A binder at this site faces a mixed surface: nonpolar side chains on strands and loops, exposed backbone groups, and charged and polar residues in and around a helix. The chemical problem is to cover that surface while repaying the cost of stripping water from its polar groups. The target is a bacterial protein of the isoleucine patch superfamily, annotated as a carbonic anhydrase or acetyltransferase, and the binder is a nanobody. All structures and effects on binding here are computed, not measured.

Target sequence: MMRYQGKIPRLGEGVFVAPGARVIGAVRIGRDSSVFYNSVVRGDVNEITIGRRTNIQDNCTLHVTSSHRLTVGDGVTVGHNVVLHGCTVGNNVLVGMGAVVLDGVVIEDDSIVAAGSLVPPGKHYPAGSLIMGSPATAVRAVREEEKEQNRSAATHYLTTKENHLAELFSGADLNRGDRRGSG

Starting nanobody: QVQLQESGGGLVQAGSSLRLACAATGSSISTLAVGWYRQAPGKQRGMVAIIDADGKTEYADSVKGRFTISRDNAKNTVYLQMNSLKPEDTATYYCHAFPSSPEELMENGKYYWGQGTQVTVSS

Predicted complex (target, then binder):
Amino acid sequence: MMRYQGKIPRLGEGVFVAPGARVIGAVRIGRDSSVFYNSVVRGDVNEITIGRRTNIQDNCTLHVTSSHRLTVGDGVTVGHNVVLHGCTVGNNVLVGMGAVVLDGVVIEDDSIVAAGSLVPPGKHYPAGSLIMGSPATAVRAVREEEKEQNRSAATHYLTTKENHLAELFSGADLNRGDRRGSG
Amino acid sequence: QVQLQESGGGLVQAGSSLRLACAATGSSISTLAVGWYRQAPGKQRGMVAIIDADGKTEYADSVKGRFTISRDNAKNTVYLQMNSLKPEDTATYYCHAFPSSPEELMENGKYYWGQGTQVTVSS
Repeated sequence: MMRYQGKIPRLGEGVFVAPGARVIGAVRIGRDSSVFYNSVVRGDVNEITIGRRTNIQDNCTLHVTSSHRLTVGDGVTVGHNVVLHGCTVGNNVLVGMGAVVLDGVVIEDDSIVAAGSLVPPGKHYPAGSLIMGSPATAVRAVREEEKEQNRSAATHYLTTKENHLAELFSGADLNRGDRRGSG
Repeated sequence: QVQLQESGGGLVQAGSSLRLACAATGSSISTLAVGWYRQAPGKQRGMVAIIDADGKTEYADSVKGRFTISRDNAKNTVYLQMNSLKPEDTATYYCHAFPSSPEELMENGKYYWGQGTQVTVSS
């Protein structure tokens, strides 16, 4: 974690921040959320708020502009290699790997952004939208079973982050070179 | 890898019918959702009809009751039956195949567009 111009990240109970992840400046992260390997959450020119039980998977970039803060709700899954830039993401949203979500976008609760989608600035998607393409469009409503699957994906990451934390406490990070000969 | 080819477009009079076909080659599309989209000159591309892998359908309000989407997985083909055609149905019609399940939407960004077929409805 890193201070920037007097602003310090605030992490809730049970938040996991993986090796190589960078959390910088005006960032709040709610209980049981996770930021996985090599992801960058940089609240330097504006604030970033991440809710509870939200997972930010590997190699993500979360950033802001002076006029657009970033808000991510509760129970959100942000897949590998996603860019969230100056947008608002509601609760129980799934953002598929490699998606790019740009400034001023609003994605309301229970939505899905399909893998690899490019969501252009300023678009607003109501609750339960399936958003797909480059440039992205709403292609249909999200189904009830898909909303349940979003919920299950986020819940699964609660277990996943605890398992990674336990492995790191056991010294599984072999690249650190700080292993001692004592068990 | 999937390649989509639309056919069945043409010039027709108002009130006529046309049947569009979207034939896929390379791999089966039976596990994908398939939609028809249309774009008139000066307009944005818009959804017309979608059929998912399990056969559920959705239609734009402007075509409900006139258009029917169907799939024949044995022929790896999706059809759009267009009845009671109107001049405002004039557009280029595109076929789009995309992942149907949340797991695929999360991890599989493979989606395919055809090159389009022209439908022109004269009054």

Numbering is sequential along each chain and follows no antibody scheme. Each step tests a substitution against the template, the best design so far.

## Step 1: D52N

D52N reduces predicted binding. In the binder's CDR2, Asp52 forms a salt bridge with target Arg143. Asparagine keeps the shape but drops the charge, and the variant cannot be placed reliably on the target, which suggests that the charge matters.

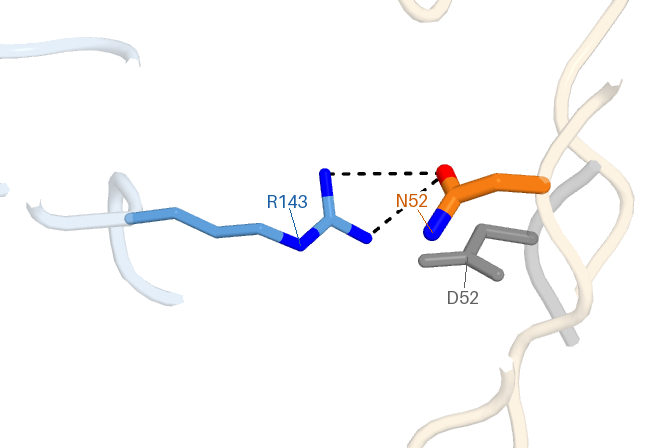
D52N beside target Arg143, with the old side chain gray, the new one orange and the target's residues blue. These views use one predicted model apiece and draw its polar contacts as dashes; the text goes by what most predictions agree on, which may be fewer bonds.

## Step 2: L105K

Predicted affinity falls with L105K. Leu105, in CDR3, rests against target Ile112 and Leu130 and shares a backbone hydrogen bond with target Ala115. The variant's placement is uncertain, but lysine would bring a charge onto a nonpolar patch, a likely penalty.

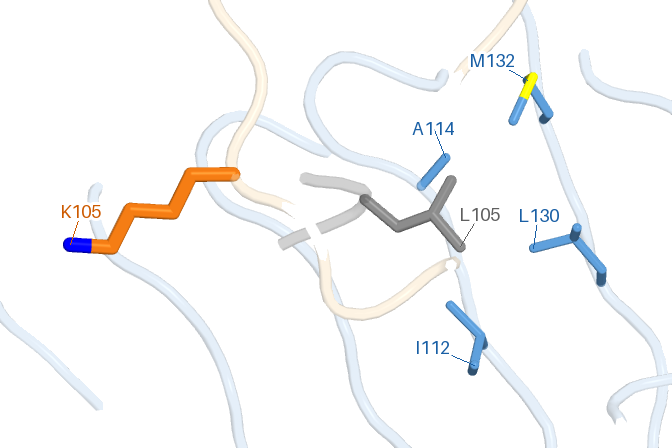
L105K laid onto the template's pose, with target Ile112, Ala114, Leu130 and Met132.

## Step 3: G109D

G109D underperforms in silico. Gly109 of CDR3 only grazes target Ala115, and no dependable arrangement emerges with aspartate. So faint a contact explains little, though the loop may need glycine's small size or backbone freedom.

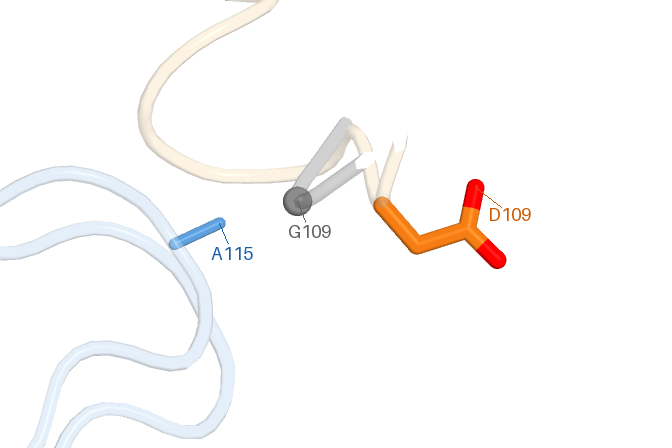
G109D overlaid on the template's pose near target Ala115.

## Step 4: E107Y

With E107Y, predicted binding is stronger, and the variant becomes the template. This CDR3 position lies against target Met97 both before and after. Since the partner is unchanged, the gain may reflect a better match, as aromatic rings associate well with methionine's sulfur and methyl group.

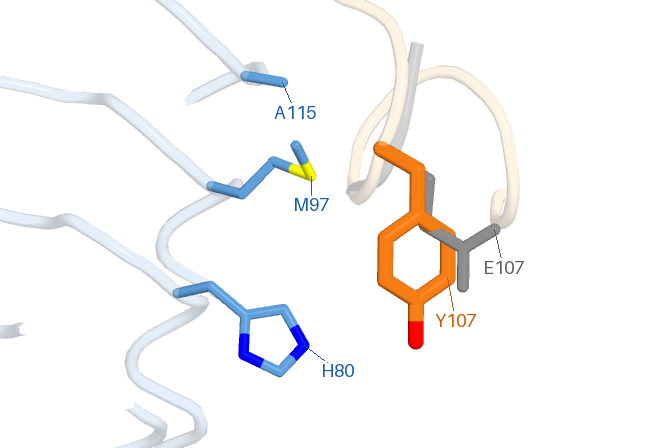
E107Y with target His80, Met97 and Ala115.

## Step 5: Y107R

Y107R lowers predicted affinity. The binder's ring against target Met97 gives way to a flexible, charged side chain, and the complex becomes poorly defined. Like the original glutamate, arginine seems a poorer neighbour for methionine.

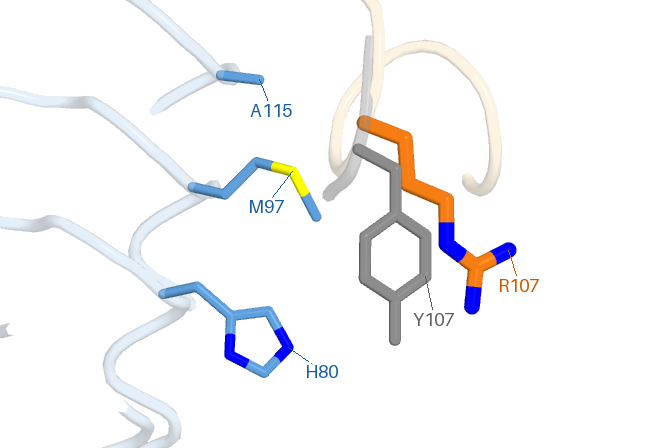
Y107R beside target His80, Met97 and Ala115.

## Step 6: M106V

Predicted binding is weaker with M106V. Met106 of CDR3 contacts target Thr77, Gly79 and Leu94, while its backbone hydrogen-bonds to that of target Met97. Valine yields no trustworthy placement. Short and branched next to the backbone, it may lack reach or strain the loop.

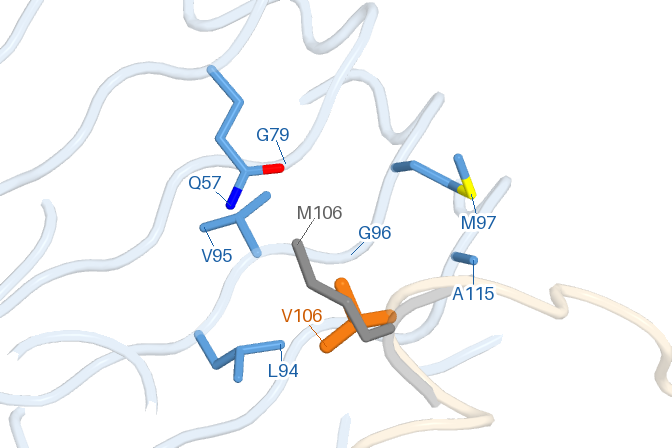
M106V among target residues including Gly79, Leu94 and Met97.

## Step 7: Y107F

Y107F underperforms the template in silico. The binder keeps an aromatic ring where tyrosine meets target Met97, yet its position on the target becomes doubtful. The hydroxyl therefore appears to contribute, although the contacts show no hydrogen bond that explains why.

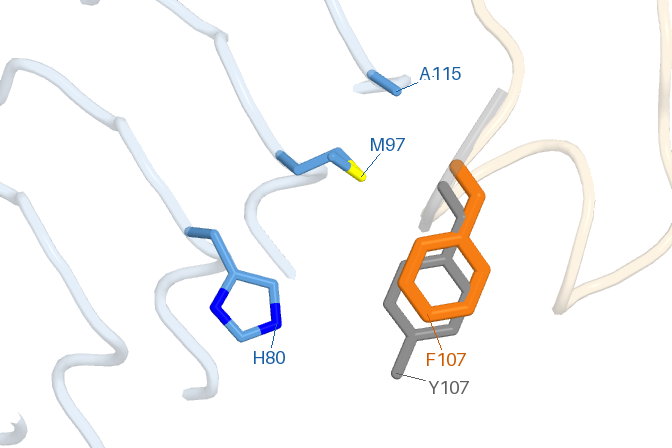
Y107F near target His80, Met97 and Ala115.

## Step 8: E58R

Predicted affinity falls sharply with E58R. Glu58 of CDR2 only brushes target Arg140 and Ala141, and the variant has no reliable bound arrangement. Reversing the charge plausibly turns attraction to the target's nearby arginines into repulsion, which needs no close contact.

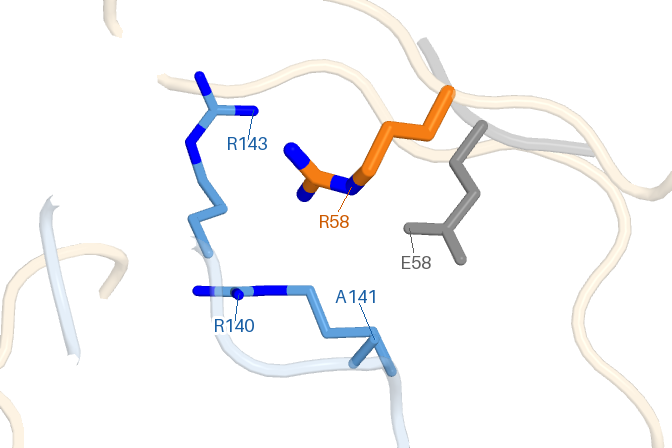
E58R with target Arg140, Ala141 and Arg143.

## Step 9: L105I

L105I gives lower predicted affinity. Isoleucine matches leucine in size and nonpolar character, but the binder's contacts with target Ile112, Leu130 and Ala115 can no longer be assigned with confidence. Shape apparently matters here too, since the branch moves closer to the backbone.

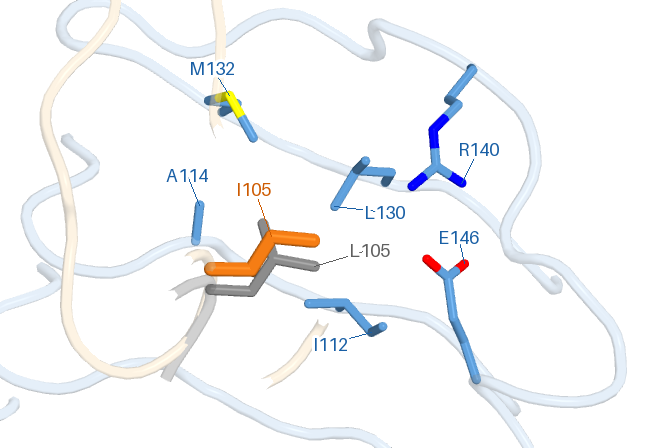
L105I among target residues including Ile112, Ala114 and Leu130.

## Step 10: L105Q

Predicted binding is greatly reduced by L105Q. A polar amide replaces the binder's hydrocarbon contact with target Ile112 and Leu130, and no convincing complex results. Those side chains offer no hydrogen bonds, so burying glutamine against them is probably costly.

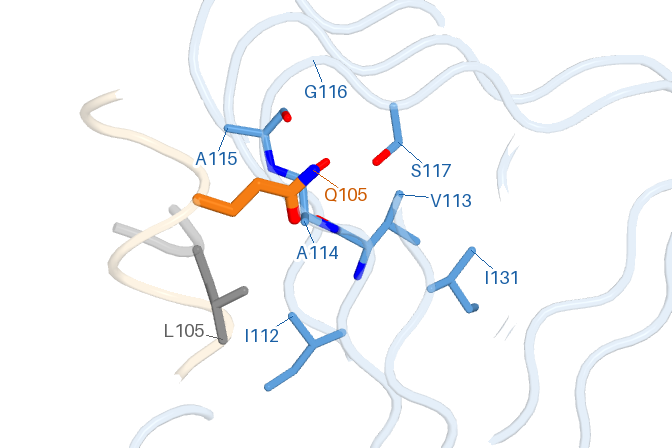
L105Q laid onto the template's pose, with target residues including Ile112, Ala114 and Ala115.

## Step 11: F98R

F98R makes predicted binding much weaker. Phe98 of CDR3 leans on target Met132, another pairing of a ring with methionine. Arginine leaves the placement unresolved, perhaps because it both removes the ring and brings charge onto a nonpolar stretch of strand.

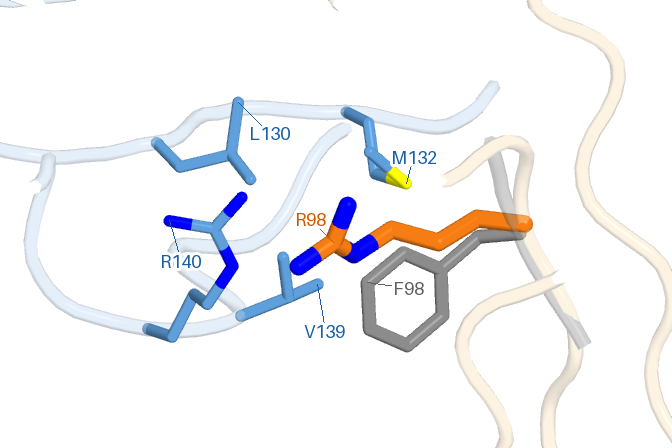
F98R overlaid on the template's pose, with target Leu130, Met132, Val139 and Arg140.

## Step 12: Y111D

Predicted affinity rises sharply with Y111D, which joins E107Y in the template. In CDR3, Tyr111 touches target Gly133 and hydrogen-bonds to the backbone of target Ser134, whereas Asp111 sits against target Met132. Binder Pro99 also gains contact with Met132 as binder His96 loses it, and binder Gly109 forms a backbone hydrogen bond with target Ala115. The smaller side chain may let the loop settle more closely.

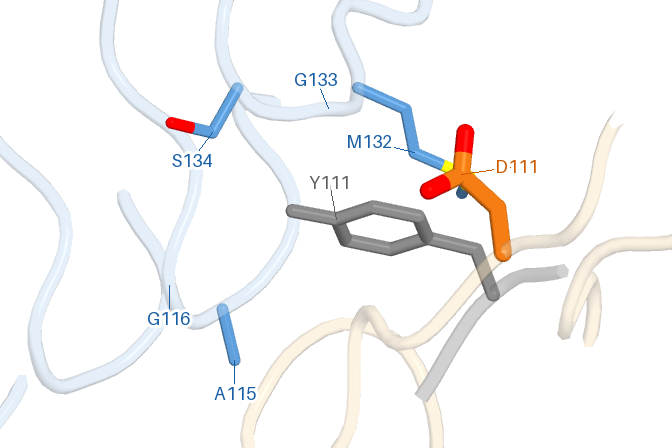
Y111D with target Ala115, Gly116, Met132, Gly133 and Ser134.

## Step 13: L105D

L105D underperforms by a wide margin in silico. Binder Leu105 still covers target Ile112 and Leu130 in the new template, while the aspartate variant cannot be positioned reliably. Removing water from a carboxylate at this patch would probably cost far more than it returns.

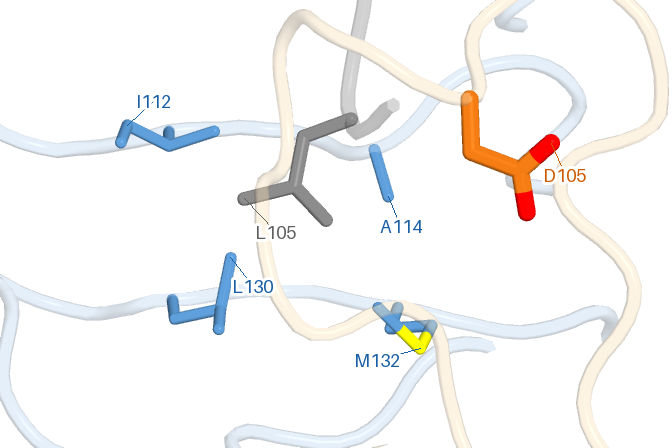
L105D placed on the template's pose, with target Ile112, Ala114, Leu130 and Met132.

## Step 14: M106L

Predicted affinity is lower with M106L. Leucine preserves the binder's contact with target Leu94 and its backbone hydrogen bond to target Met97, so the contacts do not account for the loss. Taken with valine, it suggests a preference for methionine's long, unbranched chain.

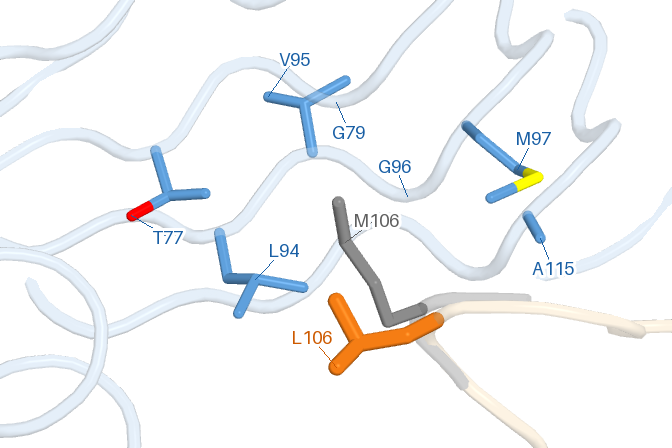
M106L among target residues including Thr77, Leu94 and Met97.

## Step 15: D111K

D111K greatly reduces predicted binding. The binder's short acid beside target Met132 becomes a long base, and the bound arrangement turns uncertain. Asp111 has no salt bridge to lose, and this substitution cannot separate the effect of length from that of charge.

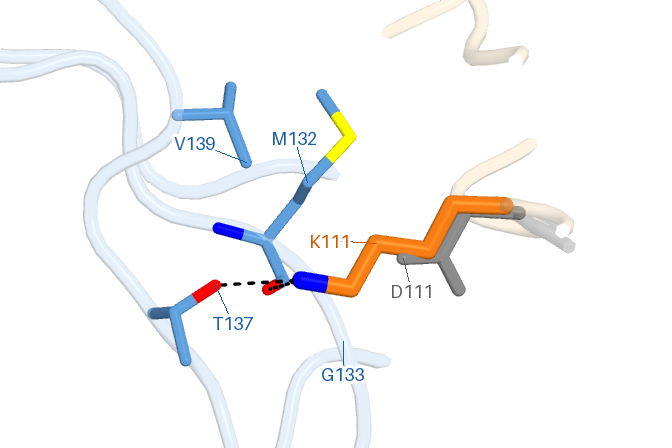
D111K with target Met132, Gly133, Thr137 and Val139.

## Step 16: P102Y

P102Y improves predicted binding and is carried forward. Pro102 of CDR3 contacts only Gln149 in the target's helix. Tyr102 also reaches target Leu94, Ile112, Glu146 and Asn150, and hydrogen-bonds to the backbones of Gln149 and Asn150 and the Asn150 side chain. A ring tipped with a hydroxyl seems suited to this border between nonpolar and polar surface.

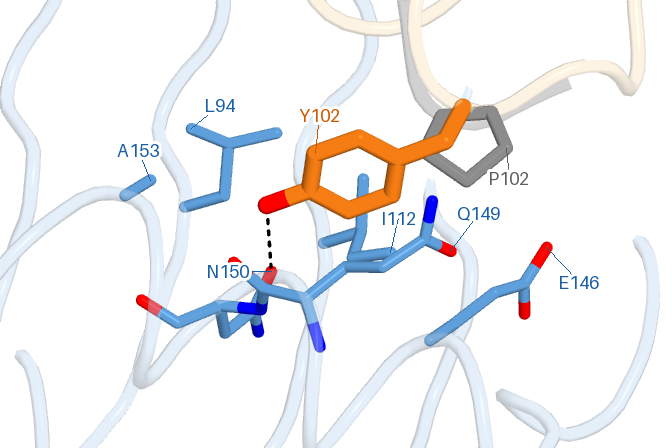
P102Y with target Leu94, Ile112, Glu146, Gln149, Asn150 and Ala153.

## The resulting design

The best design combines E107Y, Y111D and P102Y, all in CDR3. It far outperforms the starting nanobody in silico, and its interface is modelled with confidence.

Final sequence: QVQLQESGGGLVQAGSSLRLACAATGSSISTLAVGWYRQAPGKQRGMVAIIDADGKTEYADSVKGRFTISRDNAKNTVYLQMNSLKPEDTATYYCHAFPSSYEELMYNGKDYWGQGTQVTVSS

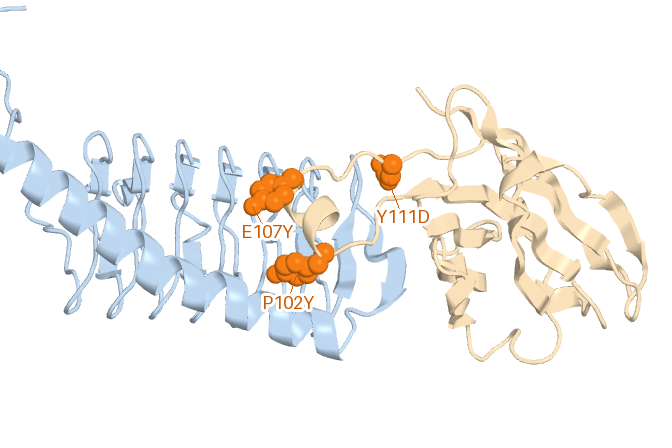
The final complex, with the target pale blue, the binder pale orange and the side chains from P102Y, E107Y and Y111D as orange spheres.

## What this target wants

The predictions favor a CDR3 that fits the target's nonpolar surface closely and pairs with its backbone at Met97 and Ala115. The preferred binder residues are Leu105 against target Ile112 and Leu130, Met106 against target Leu94, and Phe98 against target Met132 and Val139. Tyrosine is favored at binder position 107, beside target Met97, and at 102, where it reaches the helix. Gly109 and the compact Asp111 complete the loop.

In CDR2, the predictions favor keeping Asp52 and Glu58 acidic near target Arg143 and Arg140. They argue against polar or charged residues at binder position 105, positive charge at 58, 98, 107 or 111, and aspartate at 109. Even conservative substitutions at 105, 106 and 107 lower predicted affinity, so this stretch appears to need particular side chains as well as the appropriate general chemistry.